Interviewer: The target is antibiotic biosynthesis monooxygenase, with this sequence: MHVTYATRFQVLPDRLERFMTLLNGVLDAMRKESAFREAVLHRDPDSACRLLLVETWQSHDEANGEQIHRPYRRAYHEALADLLVRPREVTEWRTLRTDRRAMQHESQIESPLASRHAGETVEARA

The starting minibinder is: MLREIVRVFYRVQNAHRYGEEVDPADLERALEFVREYPEAREIAPMMHEQMRRSGLFEINPRAREVFDRLVEEGARA

Predicted complex (target, then binder):
Amino acid sequence: MHVTYATRFQVLPDRLERFMTLLNGVLDAMRKESAFREAVLHRDPDSACRLLLVETWQSHDEANGEQIHRPYRRAYHEALADLLVRPREVTEWRTLRTDRRAMQHESQIESPLASRHAGETVEARA
Amino acid sequence: MLREIVRVFYRVQNAHRYGEEVDPADLERALEFVREYPEAREIAPMMHEQMRRSGLFEINPRAREVFDRLVEEGARA
Repeated sequence: MHVTYATRFQVLPDRLERFMTLLNGVLDAMRKESAFREAVLHRDPDSACRLLLVETWQSHDEANGEQIHRPYRRAYHEALADLLVRPREVTEWRTLRTDRRAMQHESQIESPLASRHAGETVEARA
Repeated sequence: MLREIVRVFYRVQNAHRYGEEVDPADLERALEFVREYPEAREIAPMMHEQMRRSGLFEINPRAREVFDRLVEEGARA
């Protein structure tokens, strides 16, 4: 079962550019990992310094035990105390369902998705 | 101030992340901060949970003792 981490940041206003440089460097390296599935970085519409990173990995053990100590994260981790108002908040979730806009040529893959289940229907209003 | 407090917590966390020895002085400094500053008491439970999930307490009994005390003393103050 895939694992999702939601990380909330409160970045010091004078440090936002540096924070984004370091975080983007981590994301650029992280997306190359075989266990990596996706990451989406969001900004609070009411505050440019409040960010939400949602990242999904193939398994908890790979995300928690191997990824966290990759050398490419070190500069970012060591800088965080100087970039944040307070420690980042991390919550962990188990992914139950993921929906994307349906591809126009679904026959590209002979997939167990042959049932065209509810995730590709009008019920996407949720 | 809160930034100095976060630096101490992150030094402990980063030492563990990268396979380095946790400095016992940082553990004692964290305890002093929780005793003296409300903002350290406010973040102590979250830091305890992050250290627990990282596996630090399984290999460093002193860190476990210190972080348990941070939360206990923060709740009383």

All structures and outcomes here are computer predictions, with nothing measured in a lab.

Would you expect the binder replacement E42Y to destabilise the complex?

Designer: Yes, the complex is likely destabilised. E42, on helix 3, forms a salt bridge with target R86, whereas the uncharged tyrosine finds no steady partner. Binder L2 also loses its packing against R86. The charge pair probably helps secure this edge, and the starting design remains the parent.

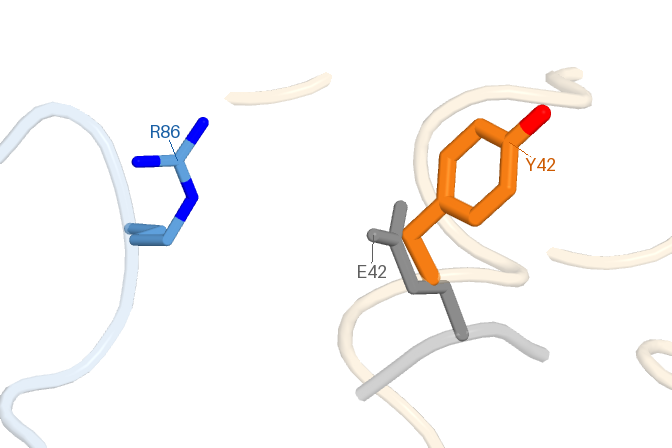
E42Y beside target R86, with the old side chain in gray, the new one in orange and the target in blue. The close-ups each come from a single predicted structure, whose polar contacts are dashed; the text counts only contacts that most of the models share.

Interviewer: Could N60E cost the binder some of its grip?

Designer: Yes, the predicted grip loosens. Loop residue N60 has no lasting target contact, and glutamate only grazes target H69. Binder L56 and I59 gain contacts, but L2 and M46 lose theirs with target R86 and E89, respectively. That may be a poor exchange, though the cause is unclear.

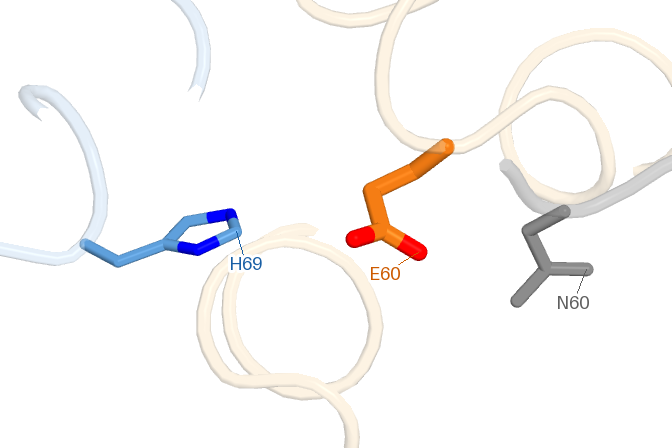
N60E near target H69, with the old binder overlaid on the new pose.

Interviewer: Does Q50E bring about stronger binding than the parent's?

Designer: No, predicted binding about matches the parent's, so Q50 stays. This helix 3 glutamine hydrogen-bonds to the backbone of target R88, while glutamate merely brushes R88 and V90. Binder M46 and the rest of the sequence are untouched, though R17 loses contact with target I68. The hydrogen bond seems dispensable here.

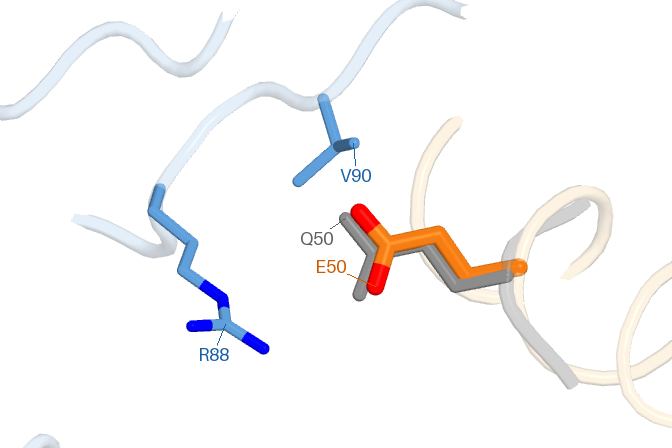
Q50E with target R88 and V90.

Interviewer: Does the design with Y18L and E42R represent an improvement in binding?

Designer: No, a large predicted regression, with no reliable placement of the binder. Y18, on helix 1, packs against target H69 and R74 and hydrogen-bonds to H77 and the R74 backbone. Leucine lacks its ring and hydroxyl, while E42R puts a positive charge where target R86 had an acidic partner. Either could be responsible.

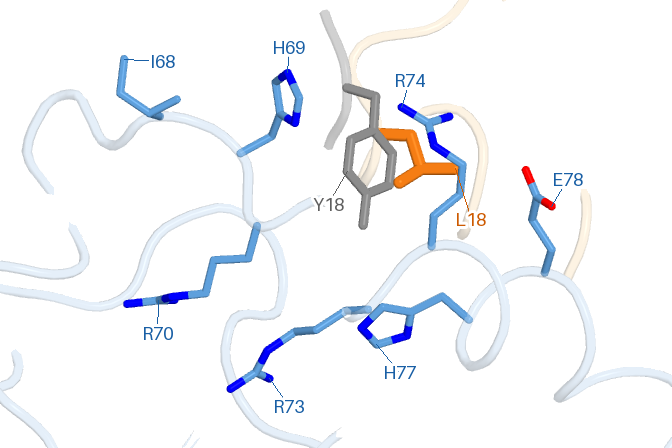
Y18L with target H69, R74, H77 and their neighbours.

Interviewer: Would you expect N14F with R17M to destabilise the complex?

Designer: No, the complex is likely stabilised, and this becomes the parent. On helix 1, phenylalanine gives up N14's hydrogen bond to the backbone of target H77 and rests against H77 and L80. R17 lay against target I68 and H77, close to the positive R88; methionine contacts H69 and H77 without that charge. Better nonpolar packing and less repulsion may both help, but their contributions can't be separated.

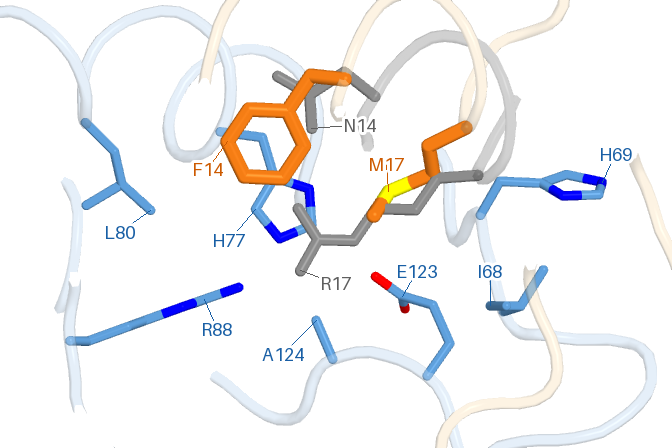
N14F and R17M among target residues including I68, H69, H77, L80 and R88.

Interviewer: Could I59N cost the binder some grip?

Designer: No, the modelled grip tightens, and I59N is carried forward. The loop isoleucine touches target I68 and H69, while asparagine makes no steady contact. Elsewhere, binder Y10 and Q13 gain hydrogen bonds to target R88, although some packing is lost. Releasing the loop may let helix 1 settle more favorably.

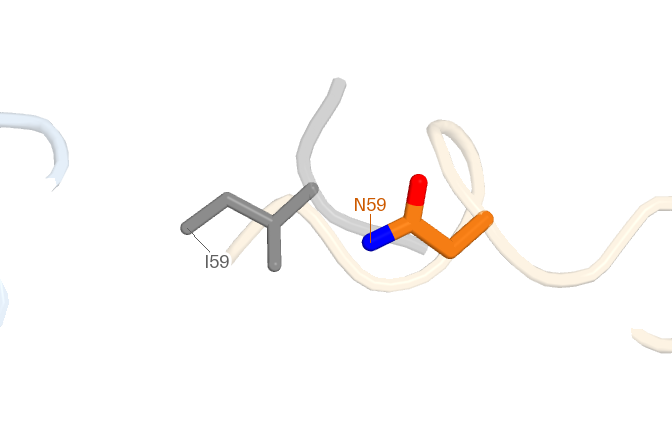
I59N, with the old binder overlaid on the new pose and no target residue near enough to draw.

Interviewer: Do F14Q, Y18W and M47W together bring about stronger binding?

Designer: No, predicted binding weakens sharply, and no trustworthy pose emerges. In the parent, F14 lies against target H77 and R88, Y18 hydrogen-bonds to H77 and the R73 and R74 backbone, and M47 grazes P87. Glutamine removes an aromatic face, and the tryptophans may be too bulky, but none can be blamed individually.

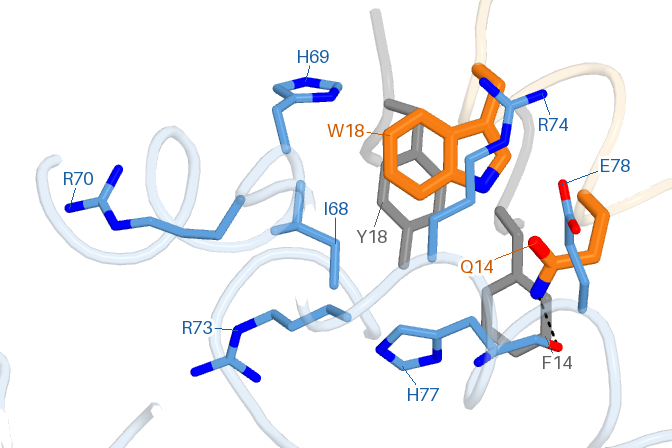
F14Q and Y18W with target residues including H69, R73, R74 and H77.

Interviewer: Is the design with R3Y, R7E and Q50F an improvement?

Designer: No, a large computed regression, leaving the binder's position uncertain. On helix 1, R3 contacts target D82 and R7 forms a salt bridge with it. Both positive charges disappear, and E7 could repel D82. Phenylalanine also cannot make Q50's hydrogen bond to target R88. Charge mismatch is a plausible cause, though it isn't isolated.

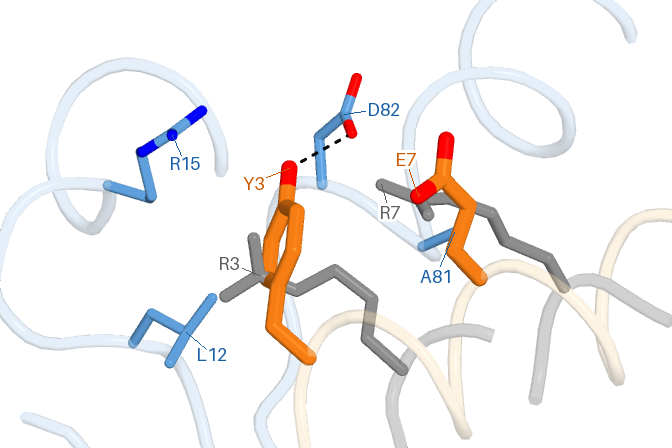
R3Y and R7E with target L12, R15, A81 and D82.

Interviewer: Would you expect F33L, P45E and M51L to destabilise the complex?

Designer: No, it is likely stabilised, and all three enter the parent. Position 33 on helix 2 and position 45 on helix 3 have no steady target contact before or after, and L51 only just reaches target I68. The binder shifts, bringing R3 against target L12, V6 against R86 and F14 against R74, while some contact with A81 goes. The benefit may be indirect, through internal packing or removing a proline from a helix.

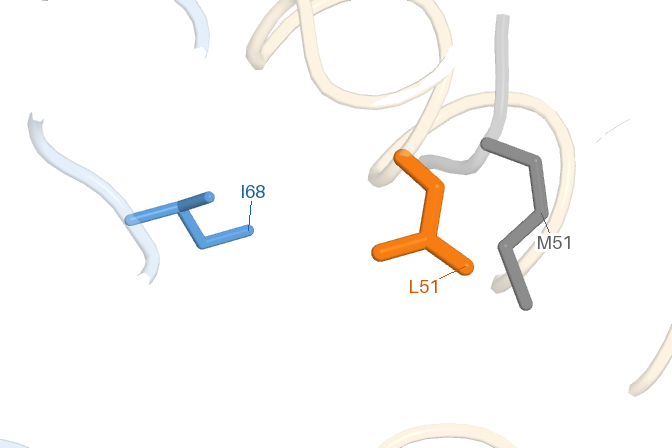
M51L beside target I68.

Interviewer: Could F14N, L51Q and N59M cost the binder some grip?

Designer: Yes, the grip is expected to loosen. F14 spans target R74, H77 and E78, whereas asparagine engages only H77, through packing and a backbone hydrogen bond. Q51 loses the light touch on target I68, M59 settles against H69, and the pose moves. The narrower contact at 14 may matter, as may returning a hydrophobic residue to 59.

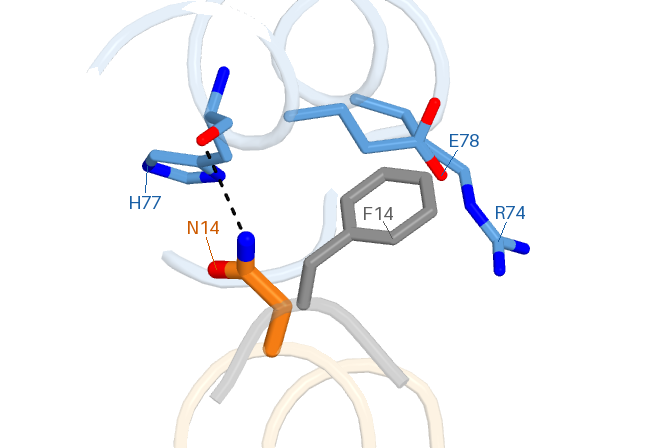
F14N with target R74, H77 and E78.

Interviewer: Do R11I and S54L give stronger binding than the parent's?

Designer: No, computed binding weakens. R11 only skims target A81, and isoleucine has no steady contact. S54, on helix 3, sits against target I68 and shares a backbone-to-backbone hydrogen bond with G65. Leucine instead meets target Y5, V90, E92 and R125, and in the shifted pose F14 leaves target R74 and E78. The new packing may draw the binder out of a better fit.

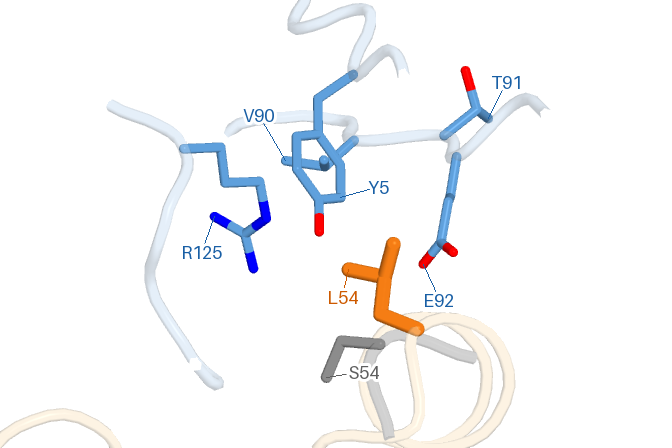
S54L with target Y5, V90, T91, E92 and R125, the old binder overlaid on the new pose.

Interviewer: Does Y18Q represent an improvement in binding?

Designer: No, a large predicted regression. Y18 nestles against target H69, R74 and H77 and hydrogen-bonds to the R70 and R74 backbone. Glutamine offers only a hydrogen bond to R74. The binder moves, and its S54 and L56 lose target I68. Since this replacement comes alone, it is good evidence that the tyrosine acts as an anchor.

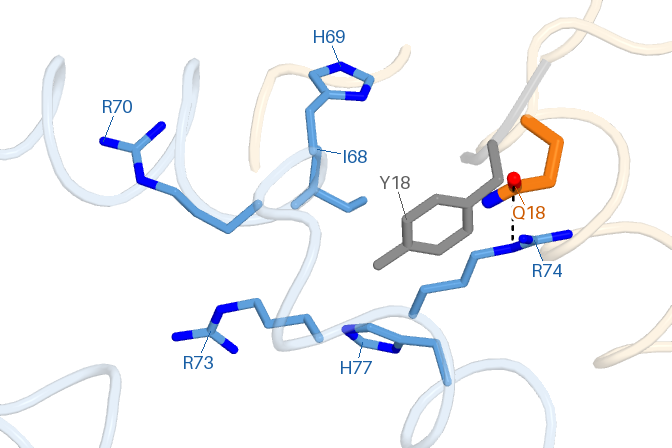
Y18Q with target I68, H69, R70, R73, R74 and H77.

Interviewer: Would you expect E20R to destabilise the complex?

Designer: Yes, it is likely destabilised. Loop residue E20 forms a salt bridge with target R74. Arginine pairs with target E78 instead, but brings its positive charge near R74, and binder F14 loses both residues as the pose shifts. The new bridge apparently doesn't compensate.

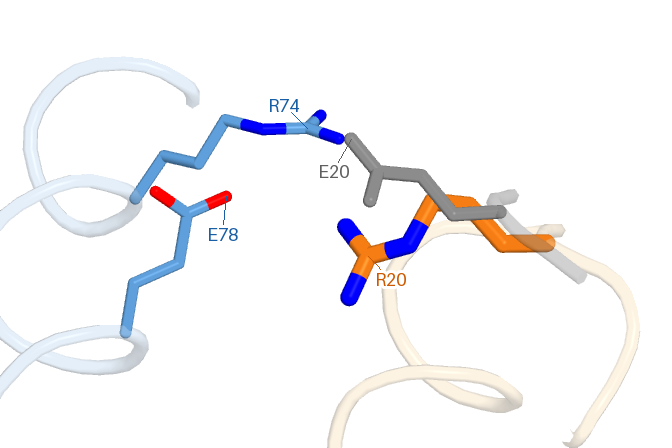
E20R with target R74 and E78.

Interviewer: Could Q50R with N59R cost some grip?

Designer: Yes, the predicted grip loosens. R50 keeps contact with target V90 but drops the hydrogen bond to R88. N59 hardly reaches target E66, while R59 engages H69 and the G65 backbone. Binder S54 and L56 both lose target I68, so the long arginines may disturb the nearby packing.

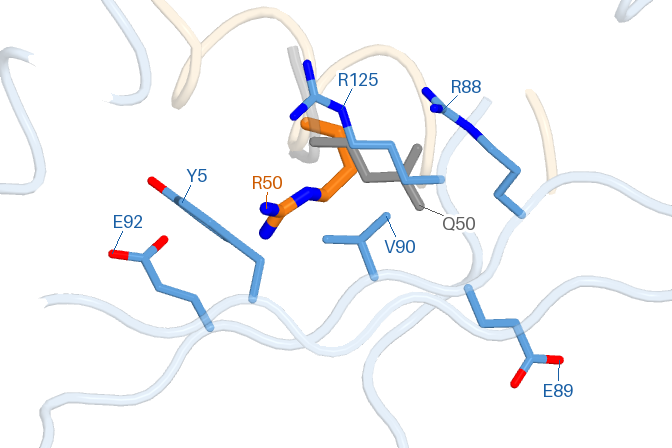
Q50R with target residues including R88, V90 and E92.

Interviewer: Do Q13E and S54K bring about stronger binding?

Designer: No, modelled binding weakens. Q13, on helix 1, lightly touches target H77 and R88, and glutamate forms a salt bridge with R88. K54 keeps serine's contacts and adds a bridge to target E123. These contacts don't explain the result, although exposed salt bridges often gain little over interactions with water.

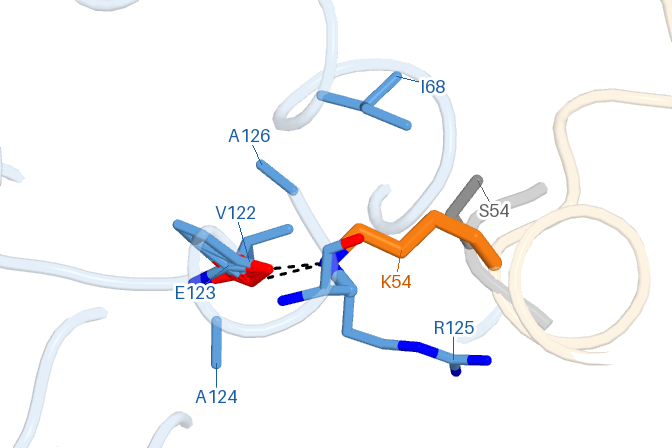
S54K with target I68 and residues V122 to A126.

Interviewer: Is the design with F14N and S54Y an improvement?

Designer: No, a large regression is predicted. Position 14 again narrows to target H77 alone. Y54 contacts target Y5 and I68 but loses the backbone hydrogen bond to G65, and binder Y18 loses its bond to target R70. Reduced packing at 14 and extra bulk at 54 may both contribute.

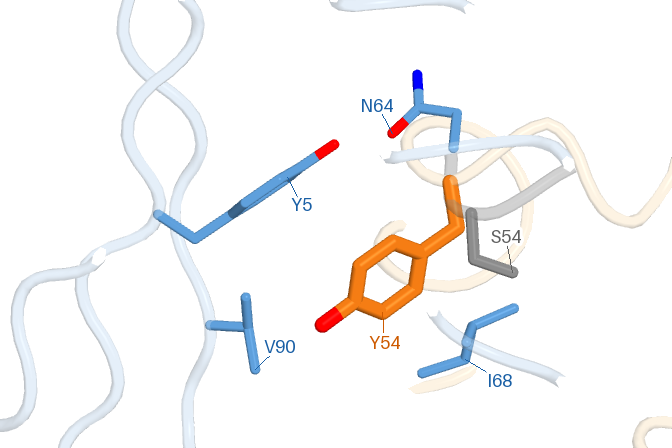
S54Y with target Y5, N64, I68 and V90.

Interviewer: Which design comes out best overall?

Designer: The one carrying N14F, R17M, F33L, P45E, M51L and I59N. It is predicted to bind far better than the start, with a confidently modelled interface. Its sequence is: MLREIVRVFYRVQFAHMYGEEVDPADLERALELVREYPEAREIAEMMHEQLRRSGLFENNPRAREVFDRLVEEGARA

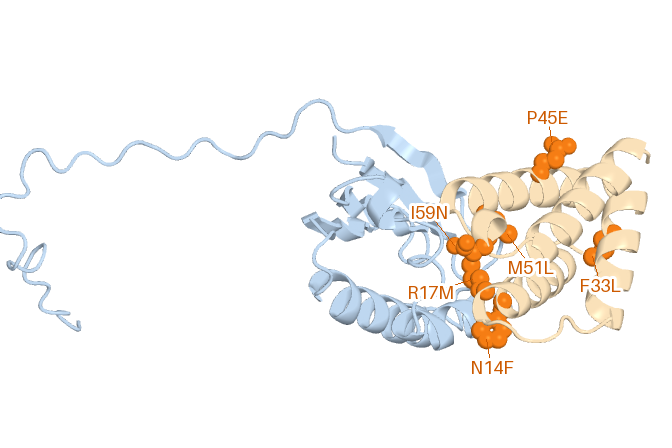
The whole final complex, with the target pale blue, the binder pale orange and side chains that differ from the start as orange spheres.

Interviewer: What does this target want from a binder?

Designer: The predictions favor aromatic and nonpolar side chains along helix 1. Tyrosine at 18 has the clearest support, combining ring packing with hydrogen bonds to the target backbone. F14 and M17, which arrive as a pair, join it around target H77. Binder V6, Y10, I43 and M46 gather around target P87, and R53 pairs with target E92, though none of these positions is varied.

They also favor glutamate at 20, facing target R74. Glutamate at 42 does better than tyrosine in the starting design, although its bridge to target R86 isn't among the final contacts. Serine at 54, beside target G65 and I68, looks worth keeping, but every larger residue there comes with another replacement. At 59, asparagine is preferred to isoleucine despite touching the target less.

The predictions argue against removing the rings at 14 and 18, placing positive charges beside the target's arginines, and adding bulk or salt bridges simply to gain contacts.